# Tuning a minibinder against a DUF7716 domain-containing protein

Target, a bacterial DUF7716 domain-containing protein (possibly a single domain of it): MEEPELRKKYTLPEIIEIAIENKGNFNDVCLYTKNYTTFATVELVCYLDHYPKIKDDDTEVYPGFVVENSLELFFYGQQFEDVIASIENQNKEASIDDYIKALNFYFENDAFIIKNLR

Starting minibinder: SREEIREEIRILEELLADFDAEYRELLAEYFAAVNDPSEEAQFRVKELAVEIKVVRYIIYLLDRRIRKLENMLE

Here is the predicted structure of the unmutated complex.
């Protein structure tokens, strides 16, 4: 019913619903998407996979599925859950469109995308 | 030694928990402010975005260090 699967194609609404229900444990996974974007839509496709491994020389090695499909890191799973929970706390009746609008404020303010950590 | 590595992980996990708590507090303040059109609130939103970015980077570095240490215990 509710456990998120690795390397499965999800839409952004589906992933948001999983995070709201607190059924998925996102602490040990990352969200990956096909393209970095400055805004999110209901059609954004996300995949879950493991965190990158850190080699002795501090290089990051992403999962093979991520590399093979040219995916980019979108969120660490815990950070995504925290964002969704914070949005829910501000509006208990938020629709999926409300969540996507709130996420787009984050993208406009450059607050959350790992790529923007440089 | 393996015991020194485990102790370092414990220390880093405590720090991580502190920054996770700060991250959640910053998020709460951020989302409370984003819908307020006043100049003061919108200035605060921009300040919070910077603070959130800094805390996320610190969390990233802590997670990265912990993962590296955990690999050493394998």
């Amino acid at each position: 019913m509710e456990e998120p699967e690795l390397r499965k194609k999800y839409t952004l609404p589906e992933i948001i619903e999983i995070a709201i229900e607190n059924k998925g444990n996102f602490n040990d996974v990352c969200l990956y998407t096909k393209n970095y974007t400055t805004f999110a839509t209901v059609e954004l496709v996300c995949y879950l996979d493991h965190y990158p491994k850190i080699k002795d020389d501090d290089t990051e090695v992403y999962p093979g599925f991520v590399v093979e499909n040219s995916l980019e890191l979108f969120f660490y799973g815990q950070q995504f859950e925290d964002v969704i929970a914070s949005i829910e706390n501000q509006n208990k009746e938020a629709s999926i469109d409300d969540y996507i609008k709130a996420l787009n404020f984050y993208f406009e303010n450059d607050a959350f995308i790992i790529k923007n950590l440089r | 030694s393996r015991e020194e590595i485990r102790e370092e992980i414990r220390i880093l996990e405590e720090l991580l928990a502190d920054f996770d708590a700060e991250y959640r507090e910053l998020l709460a303040e951020y989302f409370a402010a984003v819908n307020d059109p006043s100049e003061e609130a919108q200035f605060r939103v921009k300040e919070l975005a910077v603070e959130i970015k800094v805390v996320r980077y610190i969390i990233y570095l802590l997670d990265r260090r912990i993962r590296k240490l955990e690999n050493m215990l394998e």

The binder begins with helix 1 against the target's helical surface around D82 and S86, while helix 2 reaches the strand and loop residues from target Y51 to E60. All structures and binding outcomes here come from computer prediction, and none is an experimental measurement.

Swaps always refer to the binder. Each trial is made on, and compared with, the parent sequence, meaning the best design so far.

## Helix 2 and the helical face of the target

Q: Trial 1 is A49N/N71Y. Binder A49 rests on target N109, and N71 grazes target I54. What happens?

A: Predicted binding is about level, so the parent sequence stays. The binder shifts, with Y71 lying against target K53, I54 and K55, and N49 brushing target A111, F112 and I114. Helix 1 trades some contacts for others, so gains and losses may cancel.

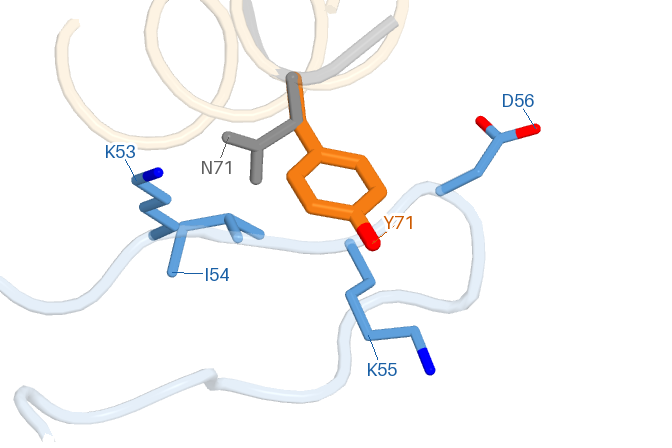
N71Y beside target K53 to D56, with the old binder laid onto the new pose, the old side chain gray, the new one orange and target residues blue. Only one of the repeated predictions is pictured each time, with dashes for its possible hydrogen bonds; the description keeps to bonds found in a majority of the models.

Q: Binder F31 nestles among target V83, S86, I87, Q90 and A102, while R56 skims target Q79, A111, I113 and I114. How does trial 2, F31Y/R56K, fare?

A: It underperforms badly in silico and is dropped. No reliable pose emerges. A hydroxyl may be hard to bury in the partly hydrophobic niche around position 31, though the lysine could also be responsible.

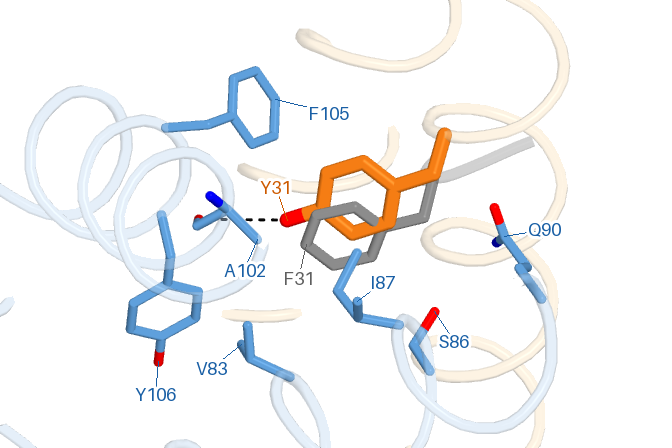
F31Y with target V83, S86, I87, Q90 and A102.

Q: Trial 3 tries R24P/N35L. Binder R24 leans on target D82, and loop residue N35 has no steady partner. What is the effect?

A: The variant is a far poorer predicted binder and is discarded. Its placement is uncertain. Proline lacks a backbone NH and probably disrupts helix 1, besides removing a positive charge near the target's aspartate.

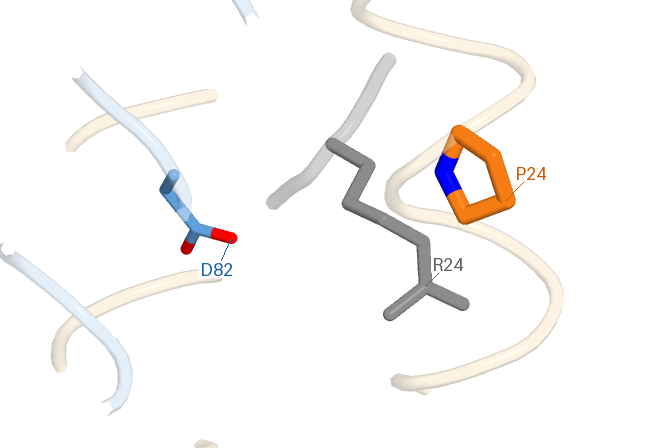
R24P beside target D82.

## The acidic patch and its neighbors

Q: Binder A28 lightly touches target S86 and Q90. R64 packs against target I54, D58 and E60, hydrogen-bonding to the D58 backbone and forming a salt bridge with E60. What does trial 4, A28Y/R64V, do?

A: It underperforms in silico and is not kept. The complex cannot be modelled with confidence. Valine has neither the reach nor the charge for arginine's bonds, and the bulky tyrosine may add strain.

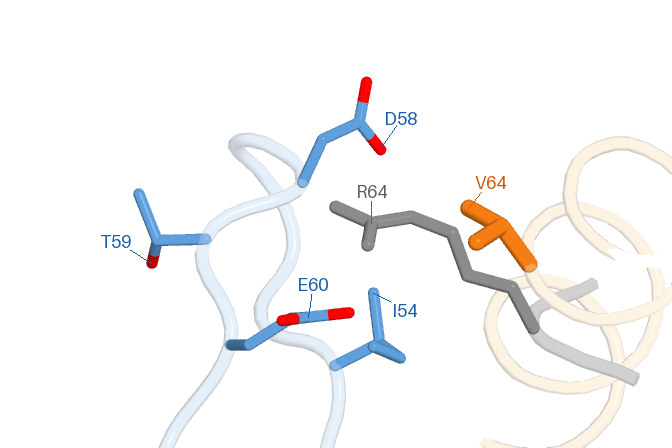
R64V with target I54, D58, T59 and E60.

Q: Trial 5 makes Y57I/K68S. Binder Y57 sits on target L117. K68 lies along target I54 and D56, bonds to the D56 backbone and pairs with D58. Does predicted binding change?

A: Yes, this is a much poorer predicted binder, and the parent sequence stands. With no dependable pose, the cause is a guess: serine gives up a salt bridge, and isoleucine offers less surface than a ring.

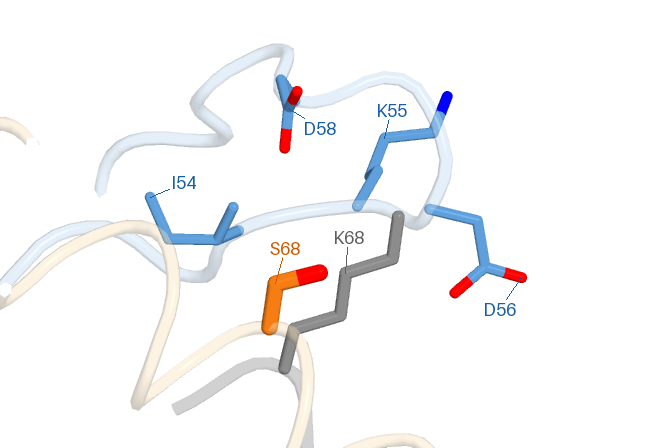
K68S with target I54, K55, D56 and D58.

Q: Binder L27 touches target D82, V83 and Y106, with a backbone hydrogen bond to S86. F31 occupies the neighboring niche by target I87 and A102. How does trial 6, L27K/F31Y, compare?

A: It underperforms by a wide margin in silico and is rejected. Its position on the target is unresolved. Both swaps add polarity to a nonpolar face of helix 1, which probably makes burial costly. F31Y has now appeared in two such variants, though never alone.

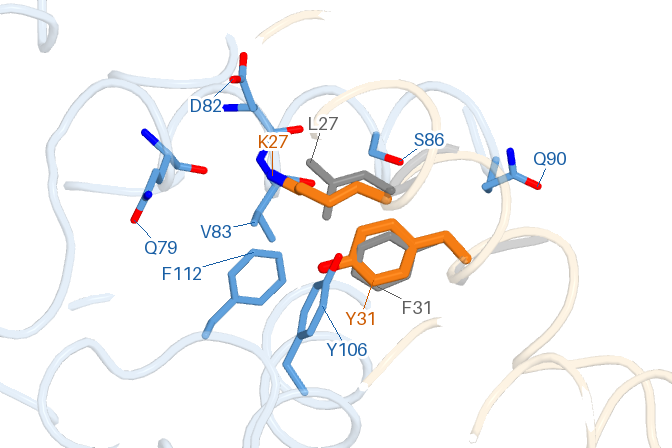
L27K/F31Y, laid onto the earlier design's pose, near target D82, V83, S86 and Y106.

Q: Trial 7 is Y57S/Y60H. Both binder tyrosines touch target L117, and Y60 also packs against target Y76 and hydrogen-bonds to E60. What follows?

A: A far poorer predicted binder results, so neither swap is retained. No convincing pose is found. Smaller, more polar side chains plausibly leave target L117 and Y76 poorly covered.

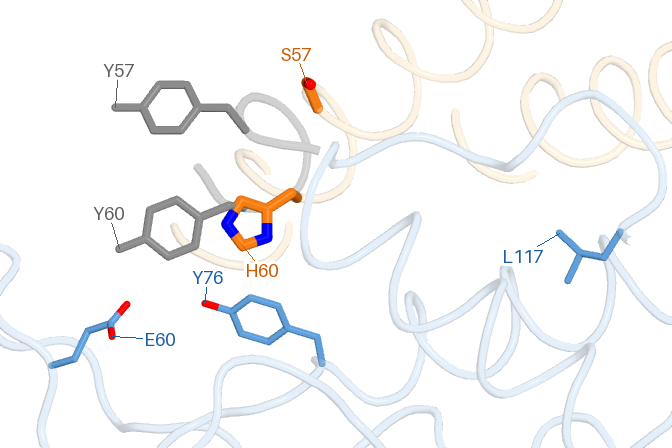
Y57S/Y60H with target E60, Y76 and L117.

Q: Binder R24 lies against target D82, and R67 against target Y51. What comes of trial 8, R24K/R67N?

A: The pair underperforms sharply in silico and is set aside. The binder has no trustworthy placement. Lysine preserves the charge at 24, so the trouble may be the loss of arginine's shape there, or asparagine's short reach and weak helix preference at 67.

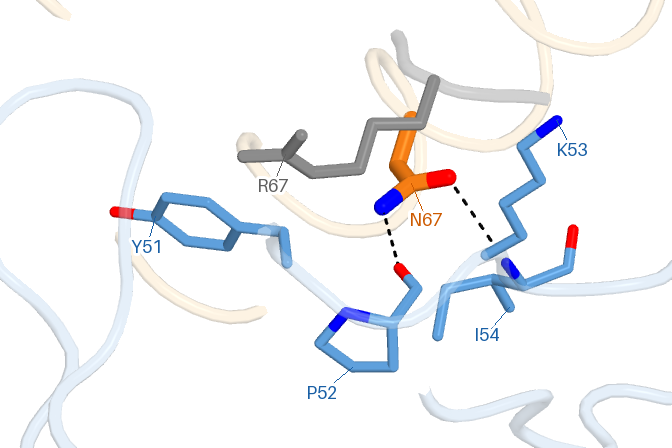
R67N with target Y51, P52, K53 and I54.

Q: Trial 9 combines R24E/R64I. The binder's R24 touches target D82, and its R64 bonds to target D58 and E60. How does it do?

A: It is a much poorer predicted binder and goes no further. Again the pose is unsettled. Glutamate probably repels target D82, while isoleucine, like valine earlier, cannot replace the polar bonds of R64.

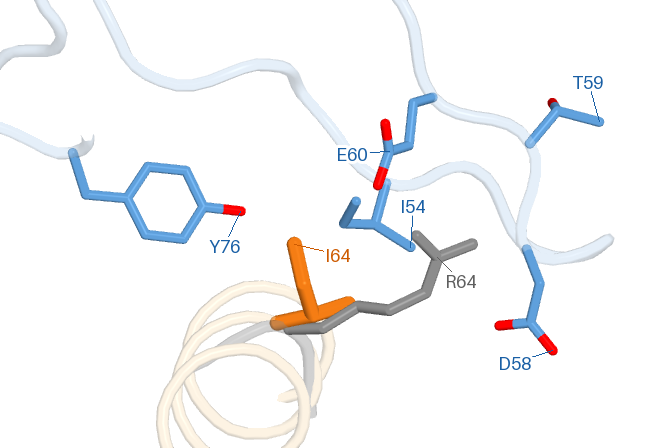
R64I, laid onto the earlier design's pose, with target I54, D58, E60 and Y76.

## Around target N89 and the N109 to I114 loop

Q: Binder Y30 hydrogen-bonds to target N109 and the backbone of target F105, and A49 also touches that N109. What does trial 10, Y30F/A49N, bring?

A: It outperforms the parent sequence by a large margin in silico and replaces it. The binder moves: F30 packs on target F112, while N49 contacts target A111 and F112 and hydrogen-bonds to the F112 backbone. Binder Y23 gains a hydrogen bond to target D82, and F31 reaches target A85 and N89.

Removing the hydroxyl may release the ring from its polar partners and favor this arrangement. A49N brought no net gain alongside N71Y, but neither of the present swaps is tested alone.

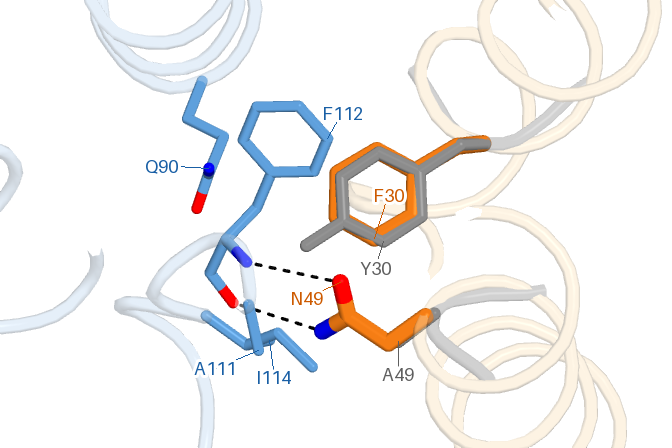
Y30F/A49N with target Q90, A111, F112 and I114, the old binder laid onto the new pose.

Q: In this pose, binder Y23 packs and hydrogen-bonds with target D82, while N35 bonds to the target N89 backbone and touches Q90. What about trial 11, Y23N/N35Q?

A: It is a far poorer predicted binder, so both swaps are dropped. N23 only grazes target D82, and Q35 only grazes target N89. Binder R24 also loses a salt bridge to target D82, and K46 leaves target L117. Both hydrogen bonds probably depend on side-chain length, with one replacement too short and the other too long.

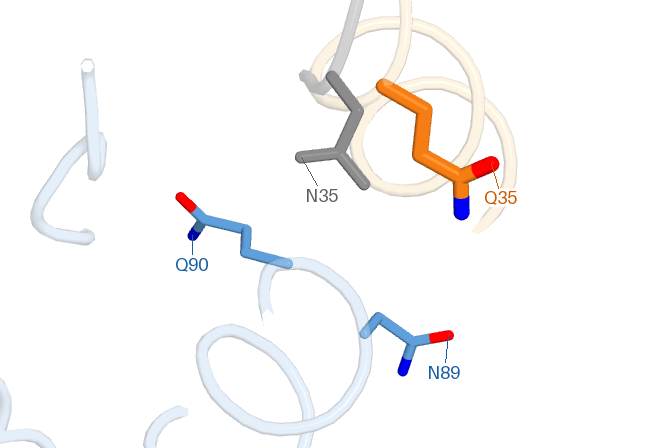
N35Q beside target N89 and Q90.

Q: Trial 12 introduces I52M/M72R. Binder I52 packs against target F112, and M72 just reaches target D56. What is the result?

A: The variant outperforms in silico and becomes the parent sequence. M52 stays on target F112, R72 forms a salt bridge with target D56, and binder R56 gains one with target D110, although a few packing contacts disappear. The added charge pairing is a plausible cause, and flexible methionine may also fit the ring better.

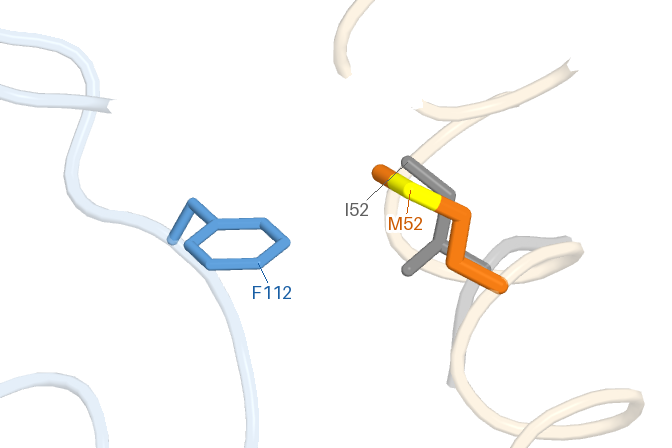
I52M against target F112.

Q: Binder L27 now touches target F112, and F31 lies over target A85, S86 and N89. Trial 13 exchanges their residue types with L27F/F31L. How does that turn out?

A: This is a better predicted binder, and both swaps carry forward. F27 spans target D82, A85, S86 and F112, while L31 keeps target S86 and N89. Binder R56 and R64 add packing on target Q79 and E60, respectively. The ring seems better placed at 27, where it links the target's helix and loop.

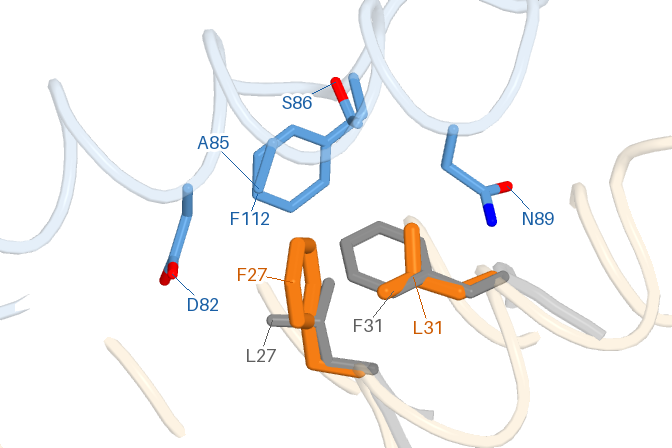
L27F/F31L with target D82, A85, S86, N89 and F112.

## The Y51 to E60 stretch and the helix 1 face

Q: Binder Y60 now only brushes target E60 and Y76. R67 packs against target Y51 and I54 and bonds to the P52 backbone. What does trial 14, Y60F/R67E, change?

A: It performs about the same in silico, so the parent sequence is retained. F60 skims target Y76, and E67 touches target K53 and I54, bonding to the I54 backbone. Binder R64 gains a salt bridge to target D58 as R72 loses its own to target D56. This stretch appears to accept alternative polar networks.

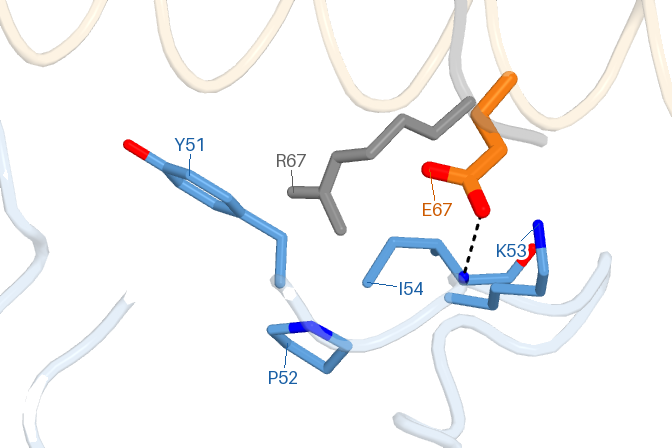
R67E with target Y51, P52, K53 and I54.

Q: Trial 15 is L31P/E74D. Binder L31 rests on target S86 and N89, and E74 forms a salt bridge with target K53. Where does it land?

A: It underperforms heavily in silico and is abandoned. P31 retains only target N89, and D74 has no steady partner. Despite new hydrogen bonds elsewhere, binder F30, N35 and N49 lose contacts with target I114, N89 and F112, respectively. Proline probably distorts helix 1, and aspartate may be too short for the salt bridge.

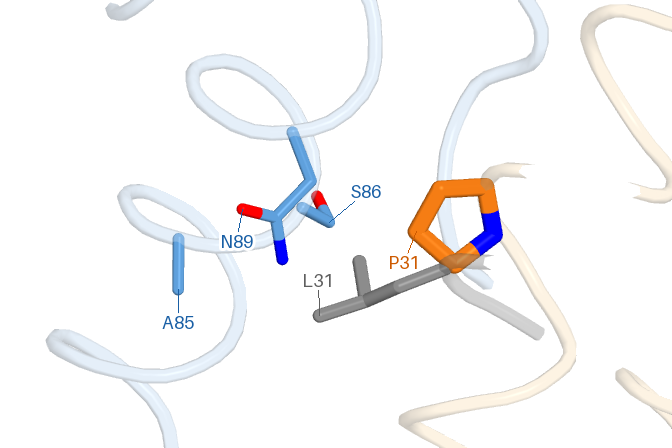
L31P with target A85, S86 and N89.

Q: Binder L31 contacts target S86 and N89, while K68 runs along target I54, K55 and D56 and pairs with D58. How does trial 16, L31I/K68A, perform?

A: The result is a poorer predicted binder, which is not adopted. I31 keeps leucine's partners, but A68 touches only target I54. Binder R64 picks up a salt bridge to target D58, apparently without making up the difference. Lysine's lost reach is the likelier cause, though isoleucine's branching may also suit the helix less.

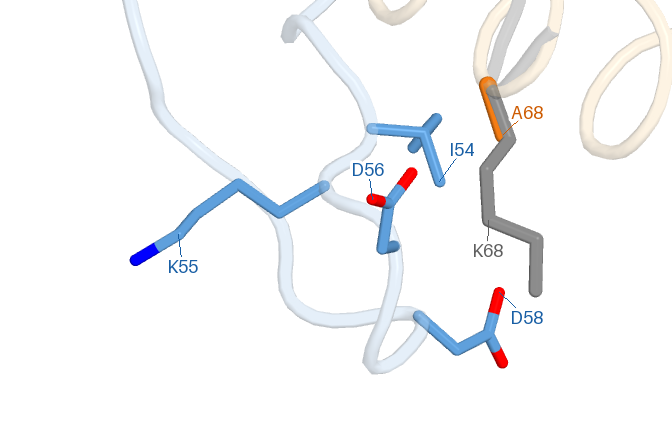
K68A with target I54, K55, D56 and D58.

Q: Trial 17 tests R24F/K53S. Binder R24 forms a salt bridge with target D82, and binder K53 packs against target D110. What happens?

A: It underperforms in silico, leaving the parent sequence in place. F24 finds no stable contact, and S53 bonds to the target D110 backbone. Binder R56 pairs with target D82 but loses its hold on target Y106 and the D110 backbone. Removing positive charge near these aspartates may draw R56 away from a more useful position.

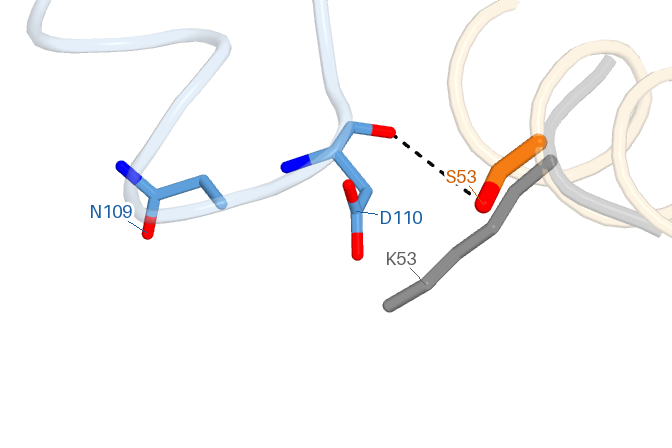
K53S beside target N109 and D110.

## What this target wants

The best design comes from trial 13 and carries L27F/Y30F/F31L/A49N/I52M/M72R. It far outperforms the start in silico, with a confidently modelled interface.

Final sequence: SREEIREEIRILEELLADFDAEYRELFAEFLAAVNDPSEEAQFRVKELNVEMKVVRYIIYLLDRRIRKLENRLE

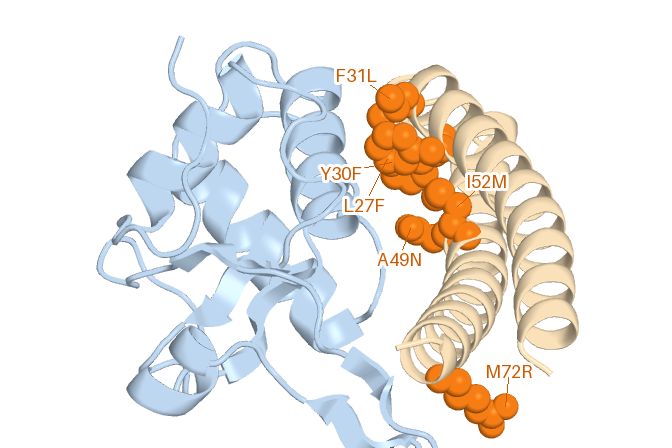
The final complex, with the target pale blue, the binder pale orange and side chains that differ from the start as orange spheres.

The predictions favor a nonpolar cluster around target F112, built from binder F27, F30 and M52, with N49 bonding to that residue's backbone. Binder F30, V34 and V45 cover target I114. Leucine at 31 suits target S86 and N89 when 27 carries the ring, and asparagine at 35 reaches the target N89 backbone.

Around this cluster, the predictions favor long, positive side chains facing the target's acids: binder R24 with D82, R56 with D110, R64 with E60, K68 with D58 and R72 with D56. Binder E74 supplies the opposite charge for target K53. Positions 60 and 67 seem more flexible, since they tolerate Y60F/R67E together.

The predictions argue against proline in helix 1, added polarity at 27 and 31, shrinking the tyrosines at 23, 57 and 60, and replacing R24, R64 or K68. Because the swaps come in pairs, each single-position preference remains an inference.